Engineering an antibody Fv against a STAS domain-containing protein

The target is a STAS domain-containing protein from Actinomadura, possibly a single domain of it: MQQVHLRVSRQPTGRLVSVAGVLDLATAPALERCLQALLDGPGGQITVDLSAVRFIDGRGLTVLLFAQRQARAQKRLLLLATPAPRVRRLLQITRTEARFAVYPPVLTTDS

The starting Fv pairs a heavy and a light variable domain: VH: EVQLQQSGAELVRPGALVKLSCKASGFTVTDYATHWVKQRPEQGLELIGWIHTGTGRIIYDPKFQDKASITADTSSNTAYLQLSSLTSEDTAVYYCARQDGPIIDYWGQGTTLTVSS VL: DIKMTQSPSSMSASLGESVTITCKASRDIYDYVSWYQQKPWKSPKTLIYYNFLLFDGVPSRFSGSGSGQDYSLTISSLESDDTATYYCLQLTWQPYTFGSGTKLELK

Co-folded model of the target and the binder:
Amino acid sequence: MQQVHLRVSRQPTGRLVSVAGVLDLATAPALERCLQALLDGPGGQITVDLSAVRFIDGRGLTVLLFAQRQARAQKRLLLLATPAPRVRRLLQITRTEARFAVYPPVLTTDS
Amino acid sequence: EVQLQQSGAELVRPGALVKLSCKASGFTVTDYATHWVKQRPEQGLELIGWIHTGTGRIIYDPKFQDKASITADTSSNTAYLQLSSLTSEDTAVYYCARQDGPIIDYWGQGTTLTVSS
Amino acid sequence: DIKMTQSPSSMSASLGESVTITCKASRDIYDYVSWYQQKPWKSPKTLIYYNFLLFDGVPSRFSGSGSGQDYSLTISSLESDDTATYYCLQLTWQPYTFGSGTKLELK
């Protein structure tokens, strides 16, 4: 069974969640609870560092999309930081990359 | 203090080539995307493109793809915009700007380019 | 390219009034819109990023709103220093594109 490792830390702009490992059916609920706790807490930016994600599937993506909708409803920025190649690939093939603020900037085209 | 210092005004002939510079201070150019923006006299702003040297990404608006070349020199902490085959349509003020995360937060003072026959 | 249709192209208003400038994107831009103020012969100045986030040092009488394809900058309690040209910029789709600008003059 693959594992996910989450670390929450403070930033000047809000909170950072560092995600490492696998985001799938078995592990996505952990990230969902973490992001929900931040969304229920004090305002500010939520940054999700995805640089150490080795694998993500549709369940992991659904968690990110739901968190994004909630953040926008609260007038908060959810920023995806340095998405690993497999995360970027999933965002591209599902055509969801444009829905996220991503940094460093990505090559999202109108096509 | 964060600053973007652009090179001085240029007066050039049609068909020539010019290289404009944007020197960063107070931050390292490799950590940020640097944008180049054109503004013709009494006209609006047009994005030419941007570079992020840390990722190696460079993007151009297609209408500038054969006109502009964006580079950076990490040793001098400077970004560059090279414009080729100059015409009167290239007469404009050119700005550089830094992107930090979701925000373009600092702009250079602008460089005036005049293409005169 | 994504077209950003900004309106009005110019407007006049009195001190203390509120004004609203609009940008309509040709496609959903998911709140990734920024607003800039530019005075003659000066570099643009960042006001709003990500639709609803105020840049440091910008007075709270500036605000952004909207969603989907339709976005607005509202300037309440106008001051004489607000005479400028205002631009929106979308940062969702490459290439990033500006609106055409709105020139605001105080009566």

The site centers on a target loop running from Phe100 to Asp110, together with helical Gln68, Arg72, Ala98 and Arg99 and the surface around strand residue Leu77. The heavy chain covers Tyr103, Pro104 and Pro105, while the light chain reaches Arg72, Ala98 and the end of the loop. Antibody residues are always marked heavy or light, and unmarked residues belong to the target. Numbering is sequential along each chain.

All structures and outcomes here are computed, with each verdict resting on the score of a predicted interface and not on an experiment. Each mutant is built from and compared with the template, the best design so far.

The first mutant combines light D31F and light T92I, and computed binding goes down sharply. In the template, light Asp31 forms a salt bridge with Arg72, and light Thr92 rests against Ala98. Phenylalanine cannot replace the charge pairing, which is a plausible cost. The mutant cannot be placed reliably on the target, however, so its own contacts are unknown.

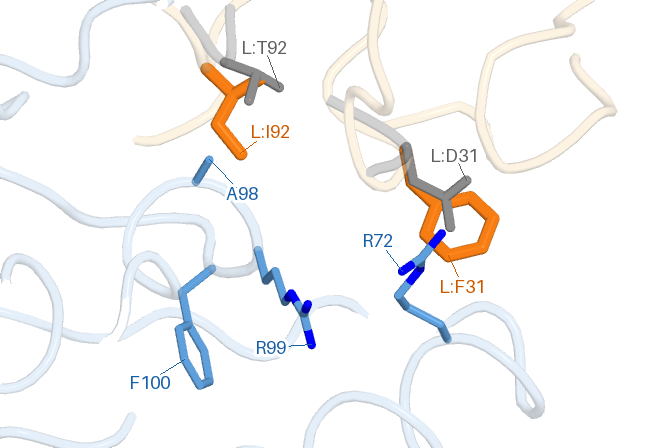
Light D31F and T92I are overlaid on the template's pose, with old side chains gray, new ones orange, and target Arg72, Ala98, Arg99 and Phe100 blue. The close-ups each come from a single predicted structure, whose polar contacts are dashed; the text follows the consensus of the predictions, so the two can differ.

Light Y30W with light T92P is predicted to bind much worse. Light Tyr30 lies against Ala98 and Arg99, sharing Ala98 with light Thr92. A larger ring may crowd this patch, or proline may distort CDR-L3, but there is no dependable complex in which to check either idea.

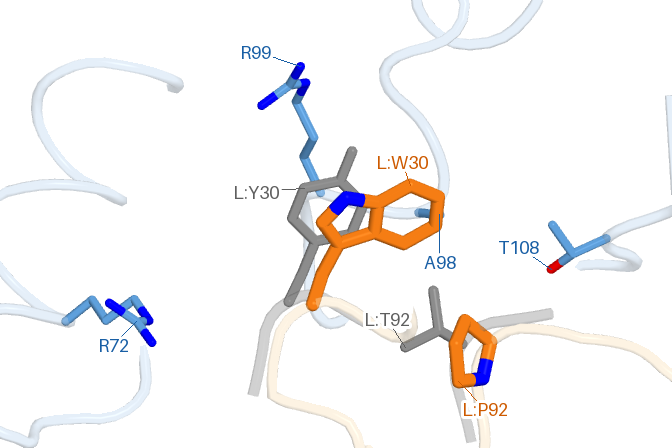
Light Y30W and T92P appear with target Arg72, Ala98, Arg99 and Thr108.

Pairing heavy A33P with light W93Y is computed to be strongly unfavorable. Heavy Ala33 touches Pro105 and hydrogen bonds through its backbone to Tyr103, while light Trp93 covers Ala98 and Thr108 through Asp110. Proline lacks an amide hydrogen and restricts the backbone, so it could disrupt the bond to Tyr103, although the mutant's geometry is uncertain.

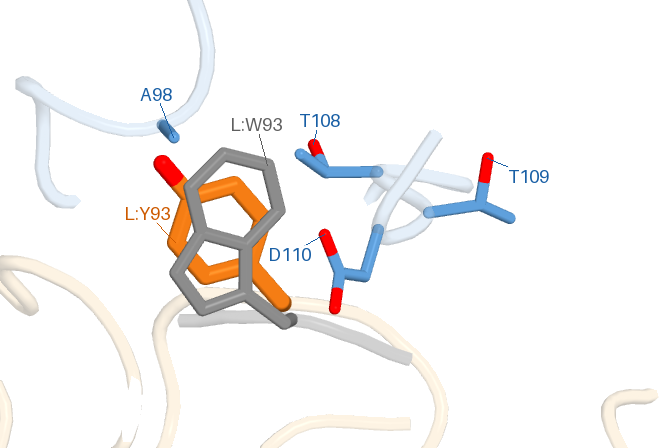
Light W93Y is overlaid on the template's pose beside target Ala98 and Thr108 through Asp110.

With heavy D31W and light Y50E, the Fv is far inferior by the score. Heavy Asp31 only grazes Tyr103, whereas light Tyr50 hydrogen bonds to Gln68 and leans on Leu77. The new contacts are unresolved, but a charged glutamate seems a poor partner for a nonpolar leucine.

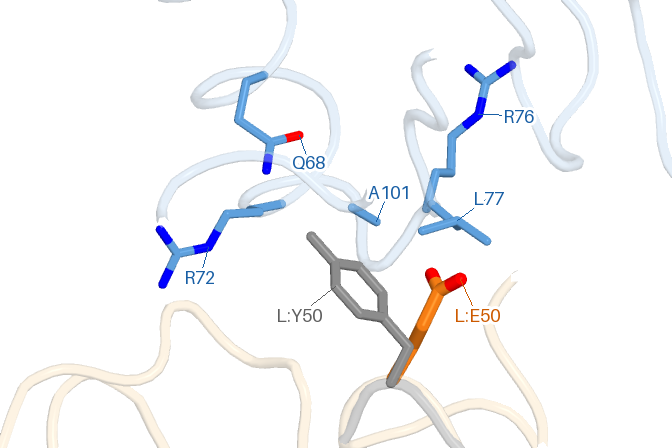
Light Y50E is overlaid on the template's pose near target Gln68, Arg72 and Leu77.

Heavy Q99V and light R27L together send computed binding steeply down. Heavy Gln99 lies against Tyr103 and bonds to it through the backbone, and light Arg27 pairs with Asp110. Leucine forfeits that salt bridge, and the short, branched valine may fit Tyr103 poorly. No trustworthy pose emerges to distinguish these costs.

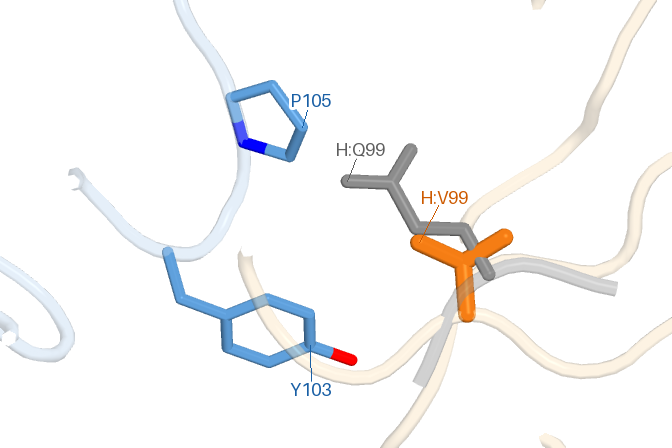
Heavy Q99V is shown with target Tyr103 and Pro105.

The mutant carrying heavy Y32G and heavy P102Y is predicted to bind far worse. Heavy Tyr32 hardly reaches Tyr103, while heavy Pro102 sits against Leu77. Glycine may loosen CDR-H1, and tyrosine may be too bulky beside Leu77, though the prediction leaves the binding mode unsettled.

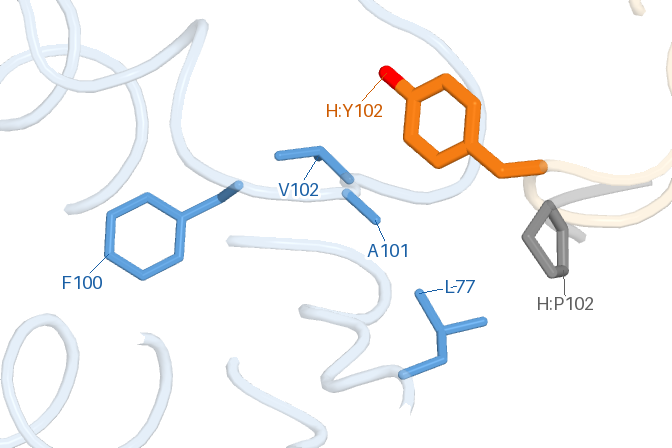
Heavy P102Y appears among target Leu77, Phe100, Ala101 and Val102.

Light R27K plus light Y50G is computed to be highly unfavorable. Lysine retains the positive charge that faces Asp110, albeit with a shorter reach. Glycine removes the whole side chain that meets Gln68 and Leu77. The latter looks the larger loss, but without a reliable complex this is only an inference.

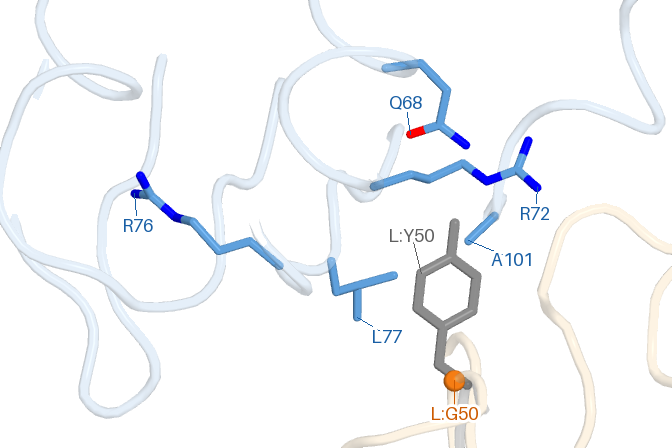
Light Y50G is overlaid on the template's pose beside target Gln68, Arg76 and Leu77.

At the same positions, light R27D and light Y50T give a mutant much inferior by the score. Aspartate would set a negative charge against Asp110, and threonine is probably too short to span Gln68 and Leu77 as tyrosine does. The Fv finds no well-defined placement.

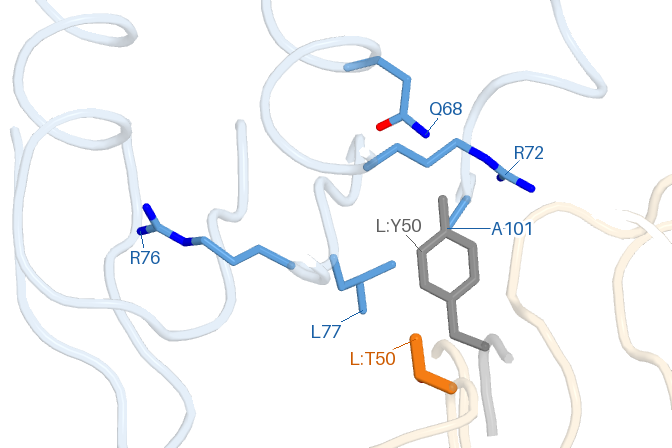
Light Y50T is drawn with target Gln68, Arg72 and Leu77.

When heavy W50V accompanies light W93T, computed binding goes down by a wide margin. The heavy tryptophan covers Pro105, and the light one spreads across Ala98 and Thr108 through Asp110. Small branched side chains would likely leave both surfaces poorly covered, although the mutant's pose is too uncertain to show this.

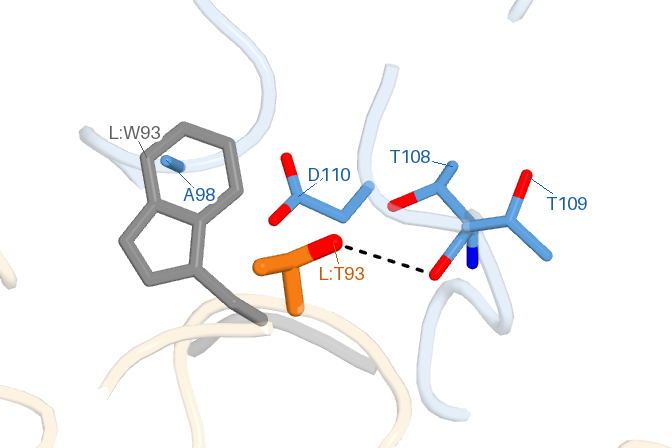
Light W93T is shown with target Ala98, Thr108, Thr109 and Asp110.

Heavy D100H with heavy G101Q is predicted to bind far better. Both original CDR-H3 residues merely brush Tyr103, and heavy His100 does the same. Heavy Gln101, however, hydrogen bonds to Gln45 and lies against Leu79. Glutamine suits these strand residues because it offers an amide to the polar one and methylene groups to the nonpolar one.

Elsewhere, heavy Pro102 gains contact with Ala101, and light Tyr32 meets Arg99 and bonds to its backbone. Packing is lost between heavy Gln99 and Tyr103, light Phe52 and Arg76, and light Leu53 and Leu77. The glutamine offers the most visible explanation, but removing the neighboring negative charge may also matter. Both substitutions enter the template.

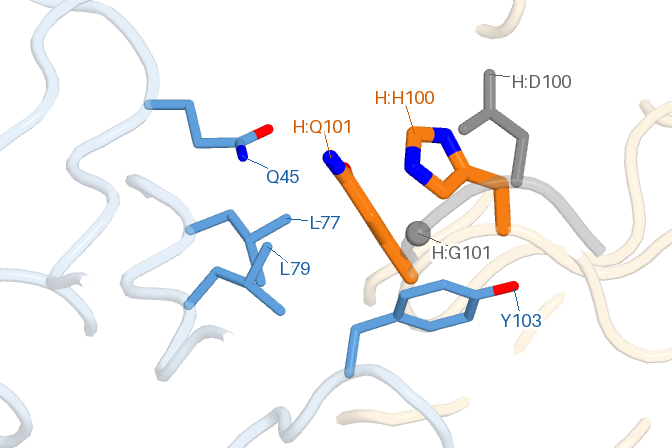
Heavy D100H and G101Q appear with target Gln45, Leu77, Leu79 and Tyr103.

On this new template, light Y30K and light F52D are computed to be very unfavorable. Light Tyr30 contacts Ala98 and Arg99, and light Phe52 contacts Lys75. Both rings give way to charged groups, and the lysine could be repelled by Arg99. The prediction is too unsure to reveal whether the aspartate finds Lys75.

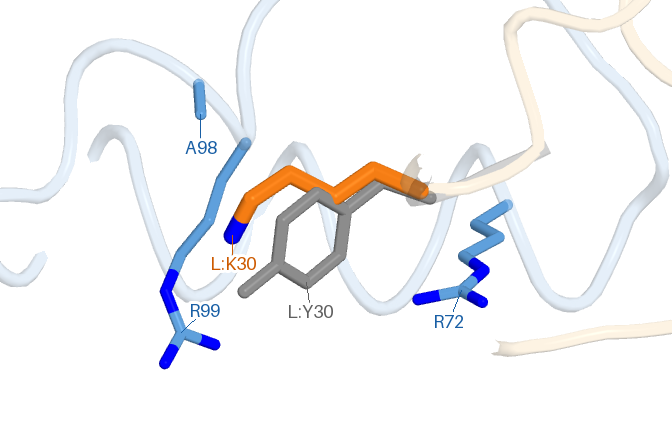
Light Y30K is overlaid on the template's pose near target Arg72, Ala98 and Arg99.

Heavy Q99W combined with light L53Y is markedly inferior by the score. Heavy Gln99 makes its backbone bond to Tyr103, and light Leu53 now just skims Lys75 and Leu77. Both replacements add bulk, so crowding is a reasonable guess, with no credible pose to confirm it.

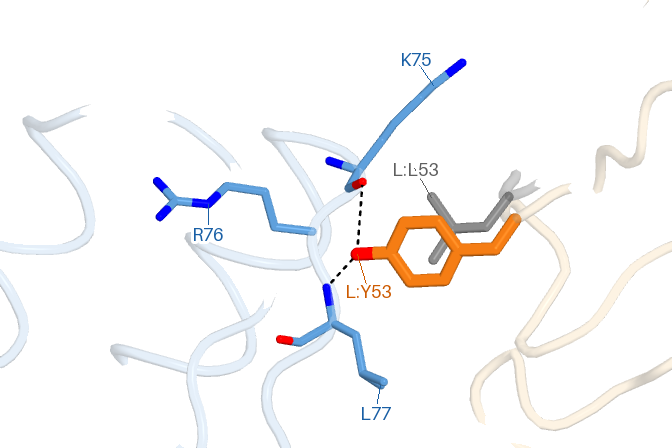
Light L53Y is drawn beside target Lys75, Arg76 and Leu77.

With light Y50S and light F52I, computed binding goes far down. These CDR-L2 rings together cover Lys75, Arg76 and Leu77. Aromatic faces suit leucine and the hydrocarbon stems of lysine and arginine, and the smaller replacements may supply too little surface. Where they would sit remains undetermined.

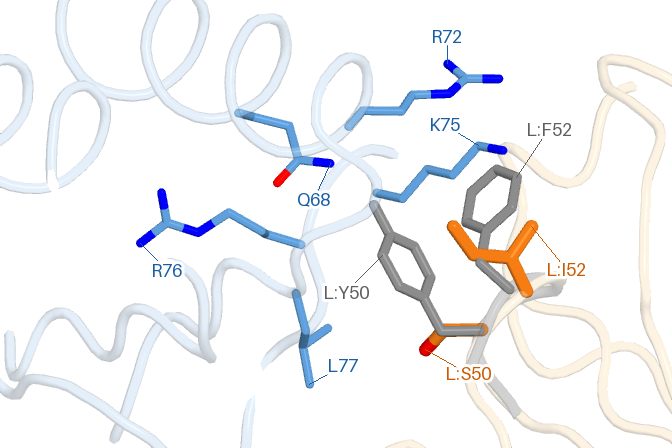
Light Y50S and F52I are overlaid on the template's pose near target Gln68 and Lys75 through Leu77.

An Fv bearing light Y30F and light D31K is predicted to bind much worse. Phenylalanine keeps the ring that meets Ala98 and Arg99 and drops only the hydroxyl. Lysine reverses the charge that pairs with Arg72. Repulsion is the likelier cause, but the substitutions are not separated and the complex is poorly defined.

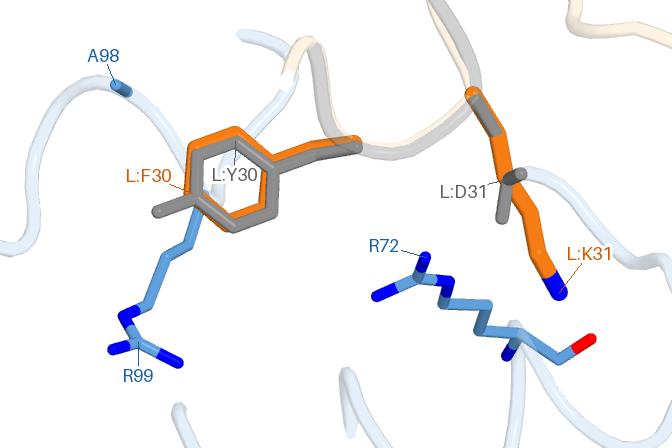
Light Y30F and D31K are overlaid on the template's pose beside target Arg72, Ala98 and Arg99.

Light F52Y together with light W93Y is superior by the score, and both are carried forward. Light Tyr52 still rests on Lys75, and light Tyr93 keeps the tryptophan's contacts with Ala98 and Thr108 through Asp110. Light Gln94 loses its packing against Thr108, so the contacts do not explain the gain. Since light W93Y is tolerated here, heavy A33P becomes the stronger suspect in their earlier pairing, although the templates differ.

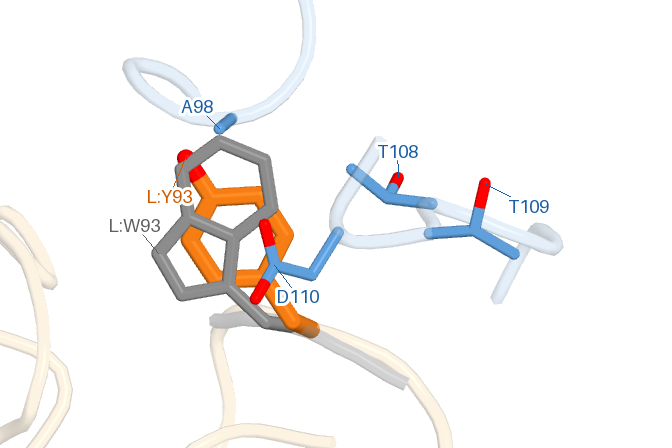
Light W93Y appears with target Ala98, Thr108, Thr109 and Asp110.

Heavy D31L and light Y32H leave computed binding essentially unchanged. In the current template, heavy Asp31 makes a backbone hydrogen bond to Tyr103, which the leucine scarcely contacts. Light Tyr32 lies along Arg99 through Ala101 and bonds to the backbones of Arg99 and Ala101, whereas histidine bonds only to the Phe100 backbone. Heavy Pro102 loses Ala101 and light Tyr50 loses Arg76, but light Tyr52 gains packing against Arg76 and a bond to its backbone. These changes may offset one another, and the template is retained.

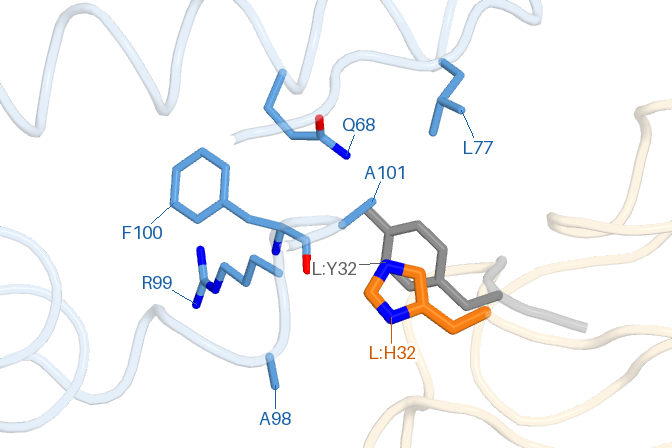
Light Y32H is shown with target Ala98, Arg99, Phe100 and Ala101.

The combination of heavy P102V and light Y32K is computed to be favorable, and it becomes the template. Heavy Val102 preserves the proline's nonpolar contacts with Leu77 and Ala101. Light Lys32 keeps the packing against Phe100 and trades the tyrosine's hydrogen bonds for bonds to the backbones of Ala98 and Phe100, whose carbonyl oxygens suit an ammonium group.

Heavy Trp50 and heavy Arg57 now also reach Leu107, and heavy Gln99 settles against Tyr103 again. Light Arg27 loses packing with Asp110 but keeps its salt bridge, and light Tyr50 loses Arg76. The gain could come from either substitution or from this wider adjustment.

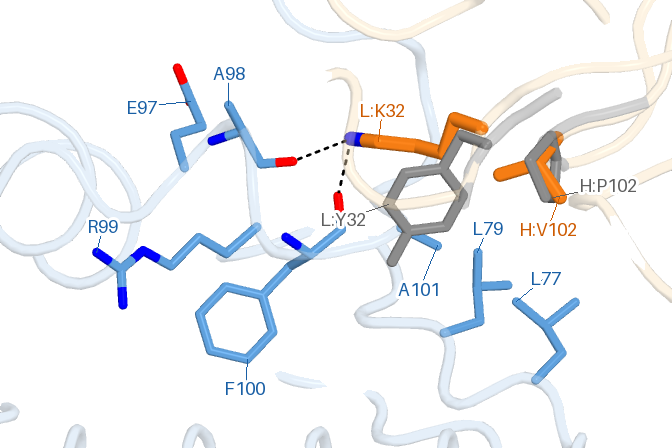
Light Y32K and heavy P102V appear with target Leu77, Ala98, Phe100 and Ala101.

This mutant is the best overall and is predicted to bind far better than the starting Fv, with a confidently modelled interface. It carries heavy D100H, G101Q and P102V, and light Y32K, F52Y and W93Y.

Its sequence is: VH: EVQLQQSGAELVRPGALVKLSCKASGFTVTDYATHWVKQRPEQGLELIGWIHTGTGRIIYDPKFQDKASITADTSSNTAYLQLSSLTSEDTAVYYCARQHQVIIDYWGQGTTLTVSS VL: DIKMTQSPSSMSASLGESVTITCKASRDIYDKVSWYQQKPWKSPKTLIYYNYLLFDGVPSRFSGSGSGQDYSLTISSLESDDTATYYCLQLTYQPYTFGSGTKLELK

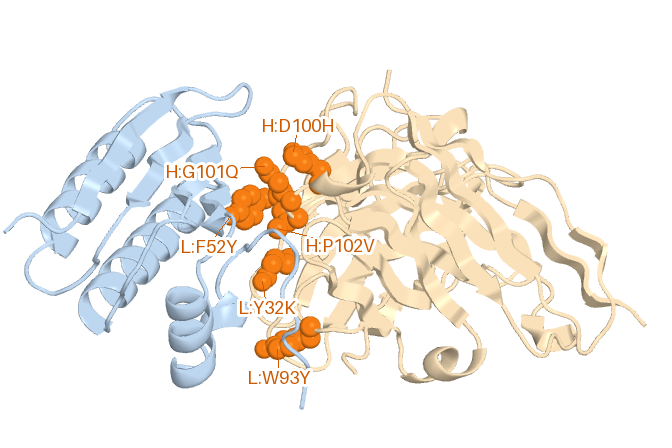
The final complex shows the target in pale blue and the Fv in pale orange, with side chains that differ from the start as orange spheres.

Against this target, the predictions favor a binder that follows the long loop with both hydrogen bonds and close packing. Heavy Ala33 and heavy Gln99 hold Tyr103 through their backbones, heavy Trp50 covers Pro105 and Leu107, and light Gln94 bonds to the backbones of Val106 and Thr108. In CDR-H3, they favor a long amide at heavy 101 for Gln45 and Leu79, followed by a compact nonpolar residue at heavy 102 for Leu77 and Ala101. On the light chain, they favor aromatic rings at 30, 50, 52 and 93, a hydrogen bond donor at 32, an acid at 31 facing Arg72, and arginine at 27 facing Asp110.

Because every substitution is tested with a partner, these preferences remain inferences. They argue against removing or reversing the salt-bridging charges, replacing the rings at heavy 50 or light 30, 50, 52 and 93 with small or charged groups, putting proline at heavy 33 or light 92, and placing large aromatics at heavy 99 or 102.